# Nanobody variants against cold shock-like protein CspD

Target, cold shock-like protein CspD: MDIGIVKWFNNVKGFGFITSDVCEGDIFAHFSEIQAEGYRSLKVGQKVQFELVQGERGASASNITPISEKTL

Starting nanobody, numbered sequentially along the chain: QVQLVETGGGLVQPGGSLRLSCTASGFTEPPDYMRWVRQAPGKGLEWLSGIYVEIGNKTYADSVKGRFTISRDNAKNTLYLQMNSLQPDDTAVYFCAAAEFPMGGSSGSGGFKDYWGQGTQVTVSS

Here is the predicted structure of the unmutated complex.
């Protein structure tokens, strides 16, 4: 599992991109991989935990878990 | 009916350049993602480069970064691959592919829809 930052996310189409030190290019993120209750979306600048997958479509993220900060 | 047609393949000497084109037709809306994939003789498919059509985000495999450039003409629905510094191990059939991402995640088998061209041969040899 790796840590990344959401570069952008289109809530209507349900996809976006993550950047991370584990991959030089942008990493595709689809809403179906988001592990969150309710509406599955991501926000620019949000930290996430994910698993990097290299496949026929290039680099993508699976098991995307938003990382929340509760304290200052 | 969706069709992808690749052109621009051929025989080139080592160190040479080629530009591949892929014309897409039959889409009611632009695809979400287009990419180039190659298959060398006796080998599996190798993803080379992709472009996310709406935002223009481009990605490259390490094996071609710096030598290949992907681009797209939105008005013509045409994808390009500029290939420079070609070497004999770049010899392969080059495929154009397009994907439609599922909206809402529930229609049918829940998958991405992929469309493939028939490929164009690139041969790098003296």
């Amino acid at each position: 599992m790796d840590i990344g930052i959401v570069k952008w996310f289109n809530n209507v189409k349900g996809f976006g991109f993550i950047t991370s030190d584990v991959c030089e290019g942008d990493i595709f993120a689809h809403f179906s991989e988001i592990q969150a209750e309710g509406y599955r979306s991501l926000k620019v600048g949000q930290k996430v935990q994910f698993e990097l997958v290299q496949g026929e479509r290039g680099a993508s993220a699976s098991n995307i878990t938003p990382i929340s900060e509760k304290t200052l | 009916q969706v069709q992808l047609v690749e052109t621009g393949g051929g025989l080139v000497q080592p160190g040479g350049s080629l530009r591949l084109s892929c014309t897409a037709s039959g889409f009611t809306e632009p695809p979400d993602y287009m990419r180039w994939v190659r298959q060398a003789p006796g080998k599996g498919l190798e993803w080379l480069s992709g472009i996310y059509v709406e935002i223009g985000n481009k990605t490259y495999a390490d094996s071609v970064k710096g030598r290949f450039t992907i681009s797209r003409d939105n008005a013509k629905n045409t994808l390009y691959l500029q290939m420079n510094s070609l070497q004999p191990d770049d010899t392969a059939v080059y495929f154009c592919a397009a994907a439609e991402f599922p909206m809402g995640g529930s229609s049918g088998s829940g998958g991405f829809k992929d469309y493939w061209g028939q490929g164009t041969q690139v041969t790098v040899s003296s």

All structures and binding changes described here are computational predictions, not experimental observations.

## 1. G104P

With the G104P swap, the binder is predicted to bind the target more strongly. G104, in CDR3, only grazes target F31, whereas proline rests against target K13, G14 and F31. Its ring supplies a nonpolar surface that glycine lacks and restricts the backbone, and either effect could help. This variant becomes the parent sequence, on which further swaps are made.

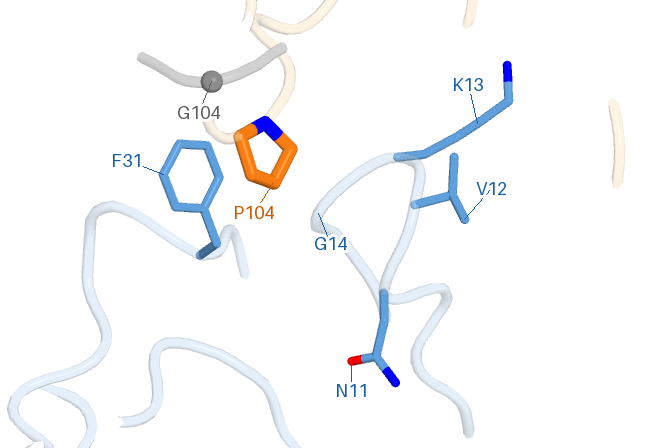
G104P, with the old residue in gray, the new one in orange and target residues, including K13, G14 and F31, in blue. These views use one predicted model apiece and draw its polar contacts as dashes; the text goes by what most predictions agree on, which may be fewer bonds.

## 2. A99R

For the A99R variant, the prediction is much worse binding than the parent sequence. A99 in CDR3 lies just within reach of target R57, and with arginine there the model finds no reliable binding arrangement. A long, positive side chain may crowd and repel the target's own arginine. A99 is retained.

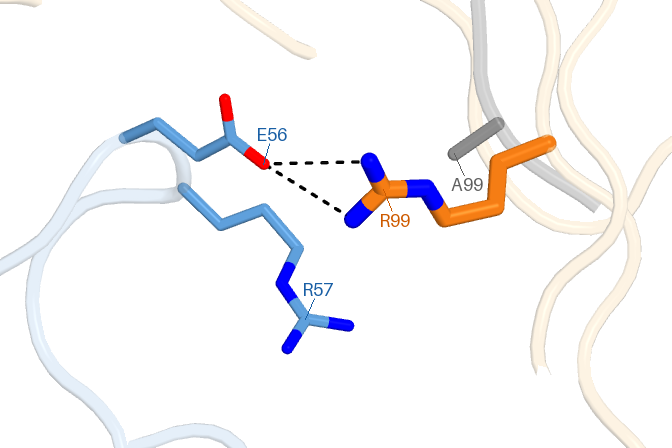
A99R beside target E56 and R57.

## 3. Y52V

Y52V versus the parent sequence: predicted binding is far worse. Y52 in CDR2 lies against F17 and F28, two aromatic residues on the target's strands. The valine variant yields no dependable complex, so its contacts are unknown, but a short, branched side chain is probably a poor substitute for the ring. The swap is dropped.

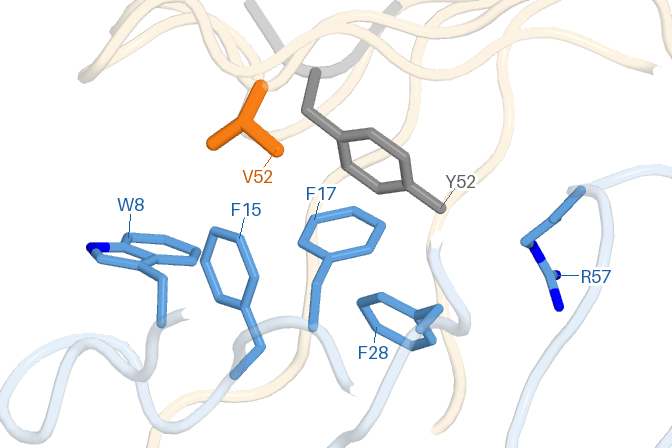
Y52V with target W8, F15, F17, F28 and R57.

## 4. R35K/I55Y/G105R

Bearing R35K/I55Y/G105R, the binder is expected to hold the target more tightly than the parent sequence does. In CDR1, R35 presses against target R57, bringing two positive charges together, while K35 forms a salt bridge with target E56. In CDR2, I55 touches target W8 and F17, while Y55 meets W8 and F15 and hydrogen-bonds to N10. Position 105 in CDR3 makes no lasting contact as either residue.

Nearby, binder Y33 moves its hydrogen bond from the backbone of target R57 to that of E56, and framework residue W47 also gains a bond to the E56 backbone. Better charge pairing and the added aromatic ring are both plausible causes, but their effects cannot be separated. All three swaps enter the parent sequence.

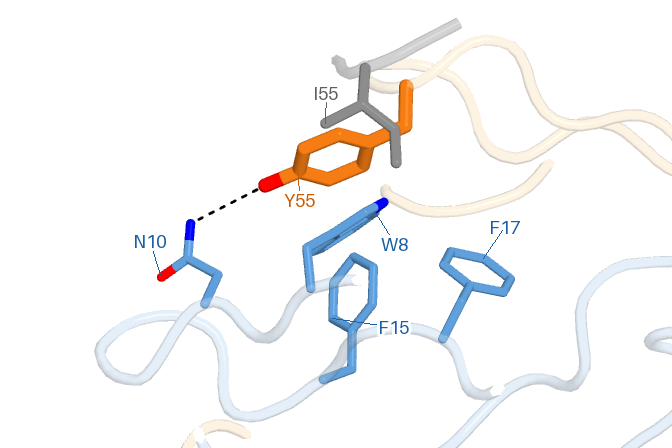
I55Y with target W8, N10, F15 and F17.

## 5. A99Q

The A99Q variant comes out ahead of the parent sequence in predicted binding. A99 has no persistent target contact in this background, whereas glutamine hydrogen-bonds to both target E56 and R57. A neutral amide can donate and accept hydrogen bonds, which may suit this oppositely charged pair better than the arginine tried earlier. Q99 is carried forward.

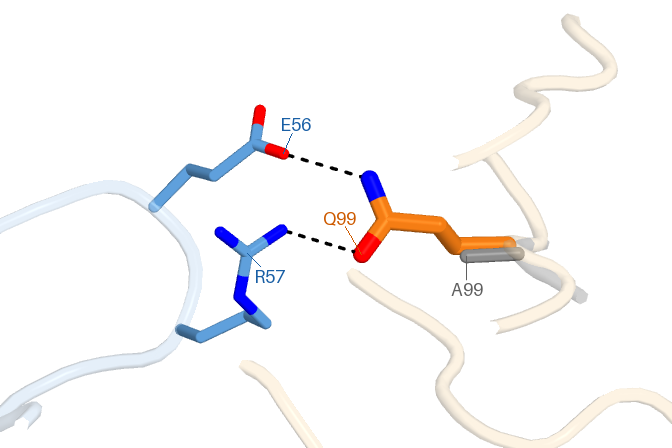
A99Q beside target E56 and R57.

## 6. P102I

P102I against the parent sequence: computed binding is far weaker. P102 in CDR3 sits against target H30 and hydrogen-bonds to it through its backbone. Isoleucine loses both contacts and only brushes target K13 and F31. Binder Y55 also loses its bond to target N10 and gains one to K7, suggesting that the disturbance spreads beyond CDR3. Proline stays.

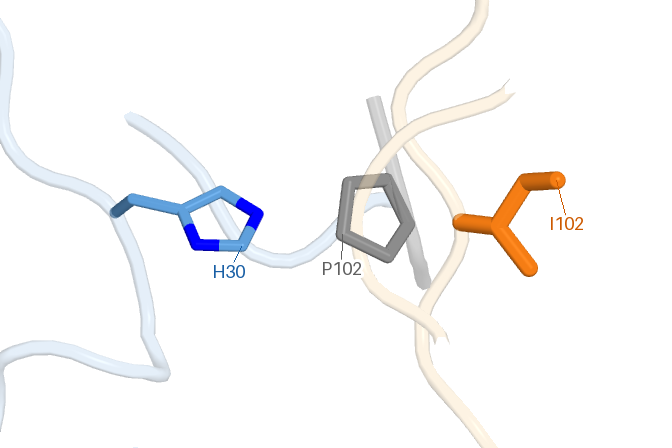
P102I next to target H30.

## 7. P104A

Carrying P104A, the binder is predicted to bind less strongly than the parent sequence. Proline contacts target G14 and F31; alanine keeps F31 but exchanges G14 for Y39, and neighbouring binder M103 shifts from target K13 to V12. Since both glycine and alanine trail proline, the ring may help seat CDR3 against this part of the target. P104 is kept.

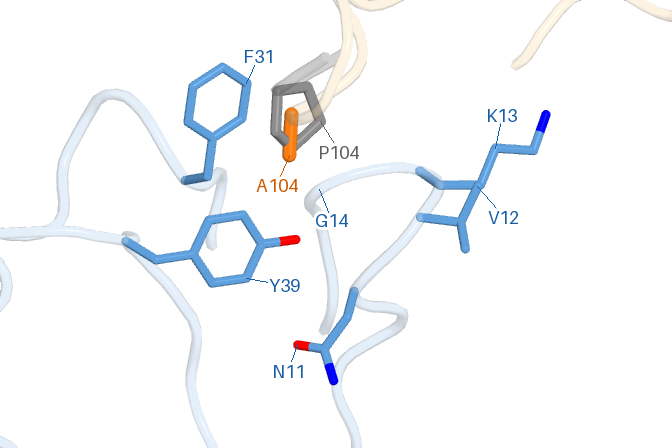
P104A with target V12, K13, G14, F31 and Y39.

## 8. Y52I

For Y52I, the model gives much poorer binding than for the parent sequence. By now Y52 hydrogen-bonds to the backbone of target R57 as well as touching F17 and F28. Isoleucine reaches both rings and target F15, but cannot make that bond. Binder N57 also loses its bond to target D26, and binder T59 its contact with target G58. Hydrophobic contact alone appears insufficient here, and the swap is discarded.

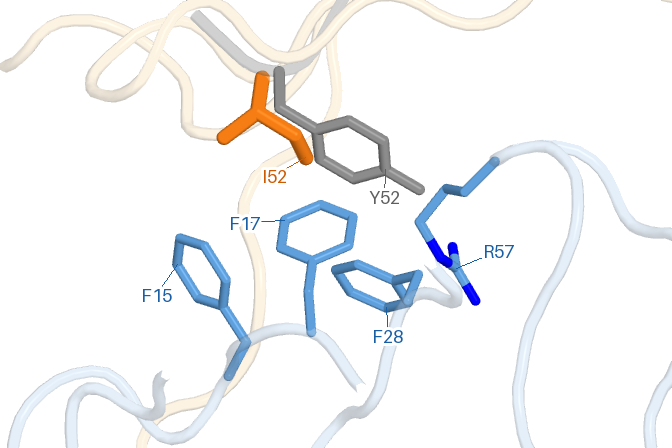
Y52I among target F15, F17, F28 and R57.

## 9. Y52T

Y52T compared with the parent sequence: far worse predicted binding. No trustworthy complex emerges with threonine. It has a hydroxyl, but is probably too short to cover target F17 and F28 while reaching the R57 backbone, as tyrosine does. The parent sequence keeps Y52.

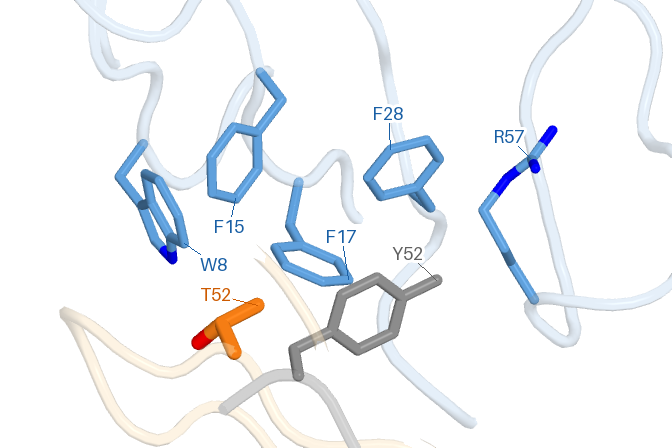
Y52T with target W8, F15, F17, F28 and R57.

## 10. M103W

With M103W, the binder is expected to bind far less strongly than the parent sequence. M103 in CDR3 lies along target K13, and the tryptophan variant cannot be placed on the target with confidence. Flexible methionine can adapt to a lysine side chain, whereas a large, rigid indole may not fit between binder P102 and P104. Methionine remains.

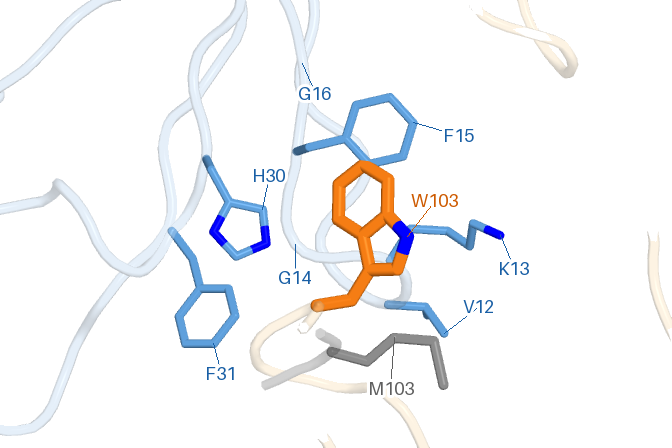
M103W, laid onto the parent's pose, near target K13, F15, H30 and F31.

## 11. Y52W/Y55R/N57M

The Y52W/Y55R/N57M variant falls far below the parent sequence in predicted binding. The three original CDR2 residues together cover target W8, F15, F17 and F28 and hydrogen-bond to target N10, D26 and the R57 backbone. The variant has no convincing bound structure. Extra bulk at 52, a charge replacing the ring at 55 and loss of the amide at 57 could each contribute. None of the swaps is kept.

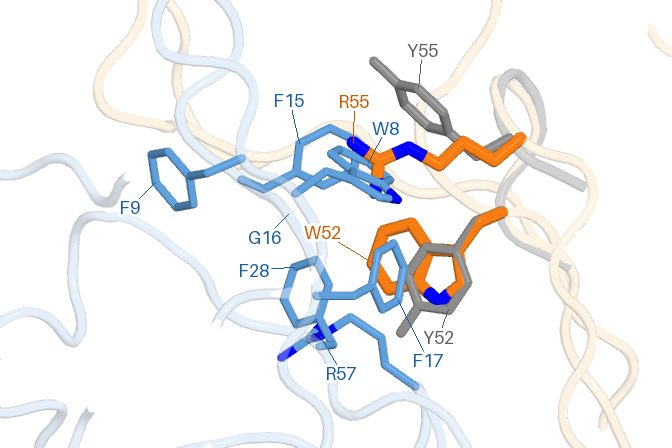
Y52W and Y55R, laid onto the parent's pose, near target W8, F15, F17 and F28.

## 12. Y33D

Y33D relative to the parent sequence: modelled binding is much weaker. Y33 in CDR1 leans on target E56 and R57 and hydrogen-bonds to the E56 backbone. Aspartate scarcely reaches R57. Binder Q99 also loses its bond to target E56, and binder F101 its contact with target R57. Lost reach and surface are likely causes, perhaps compounded by a negative charge near E56. Y33 is retained.

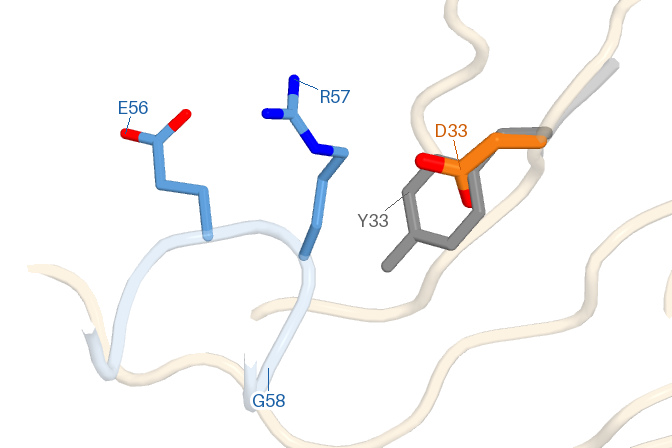
Y33D beside target E56, R57 and G58.

## 13. D32V/P102H/P104F

Bearing D32V/P102H/P104F, the binder is predicted to bind much less strongly than the parent sequence. The swaps remove the CDR1 carboxylate that forms a salt bridge with target K13, along with both CDR3 prolines, which meet target H30, G14 and F31. The modelled complex is too uncertain to show new contacts, and the loss cannot be assigned to any one swap. The parent sequence is unchanged.

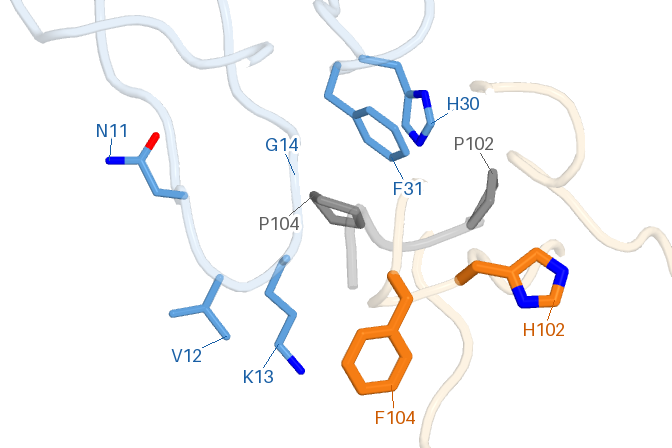
P102H and P104F with target K13, G14, H30 and F31.

## 14. Y33N

For the Y33N variant, computed binding is far worse than for the parent sequence. Like aspartate, asparagine only skims target R57 and gives up tyrosine's contacts with E56. Because asparagine is neutral, charge alone is unlikely to explain the Y33D result; both side chains seem too short for this loop. The swap is dropped.

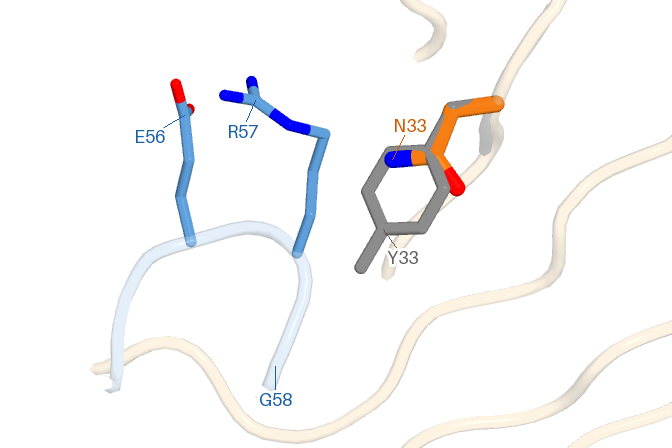
Y33N beside target E56, R57 and G58.

## 15. P102H

P102H alone versus the parent sequence: predicted binding is far weaker. Histidine loses proline's contacts with target H30 and instead forms a backbone-to-backbone hydrogen bond with target K13. Binder M103 picks up target G14 and F31, while binder P104 loses G14. Together with P102I, this suggests that proline shapes CDR3 to meet H30, and that new contacts elsewhere do not compensate. P102 stays.

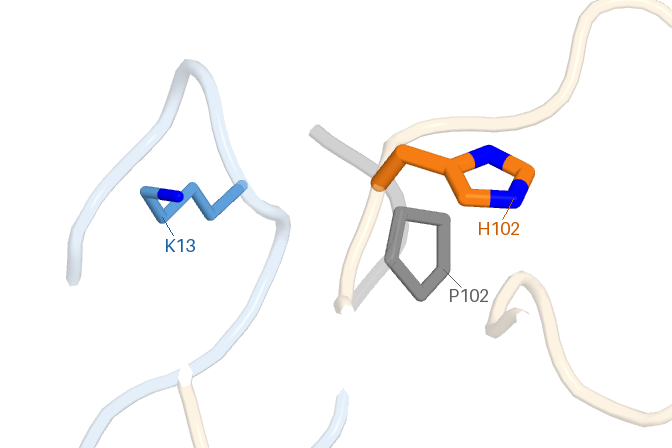
P102H near target K13, with the old binder laid onto the new pose.

## 16. Y55M/Q99R/P104Q

With Y55M/Q99R/P104Q, the binder is expected to bind far more weakly than the parent sequence. The swaps replace the ring on target W8 and F15, the amide bonded to E56 and R57, and the proline against G14 and F31. No reliable arrangement results. This echoes A99R, although arginine cannot be singled out among three simultaneous changes. The variant is set aside.

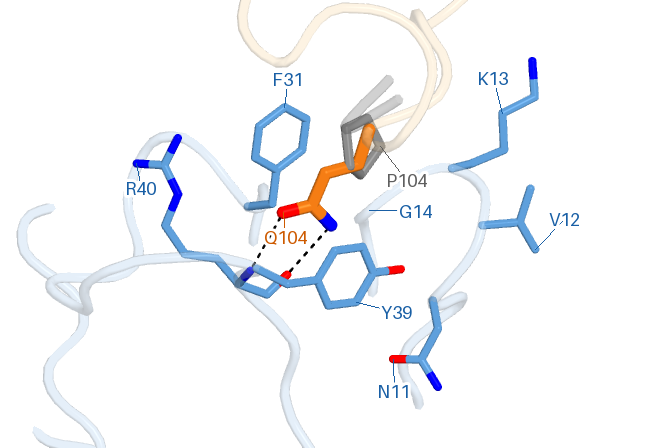
P104Q with target K13, G14, F31, Y39 and R40.

## 17. Y33M

The Y33M variant has worse predicted binding than the parent sequence. Methionine maintains contact with target R57 but loses tyrosine's packing and hydrogen bond at target E56. The drop is smaller than with aspartate or asparagine, consistent with a longer nonpolar side chain doing part of tyrosine's job. Y33 is kept.

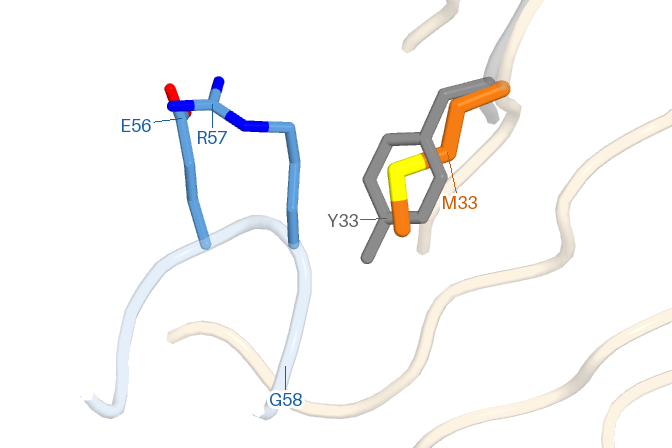
Y33M beside target E56, R57 and G58.

## The best design

The top-ranked design carries R35K/I55Y/A99Q/G104P/G105R. It is predicted to bind far better than the starting nanobody, and its interface is modelled with confidence.

Final sequence: QVQLVETGGGLVQPGGSLRLSCTASGFTEPPDYMKWVRQAPGKGLEWLSGIYVEYGNKTYADSVKGRFTISRDNAKNTLYLQMNSLQPDDTAVYFCAAQEFPMPRSSGSGGFKDYWGQGTQVTVSS

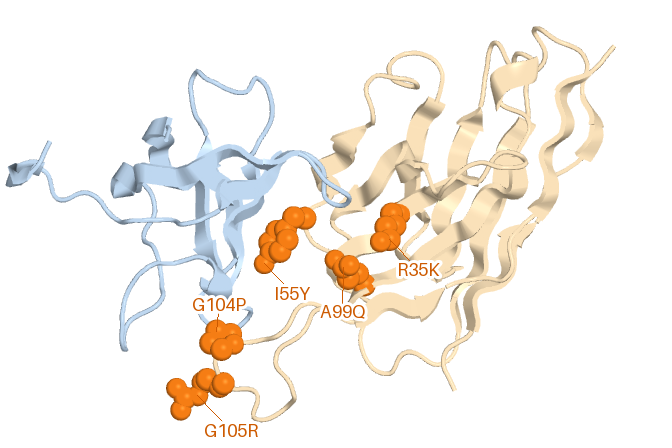
The whole final complex, with the target in pale blue, the binder in pale orange and side chains that differ from the start as orange spheres.

## What CspD wants from a binder

On the target's aromatic strands, the predictions favor tyrosine at binder position 52, covering target F17 and F28 and bonding to the R57 backbone. Binder Y55 extends that coverage to target W8 and F15, though its benefit is never isolated. Binder N57 bonds to target D26, while binder F101 and F112, neither of them varied, add rings against target F28 and R57.

At the target's E56–R57 loop, the predictions favor side chains with reach and hydrogen-bonding ability: tyrosine at binder position 33 and neutral glutamine at 99. Binder K35 pairs with target E56, but is only assessed alongside other swaps.

Around target K13, G14, H30 and F31, the favored CDR3 has prolines at 102 and 104 with a flexible methionine between them. D32 in CDR1 supplies a salt bridge to target K13.

The predictions argue against small branched residues at binder position 52, short polar ones at 33, arginine at 99, tryptophan at 103 and replacing either proline. Even where such swaps create new contacts, modelled binding is better with the existing ones preserved.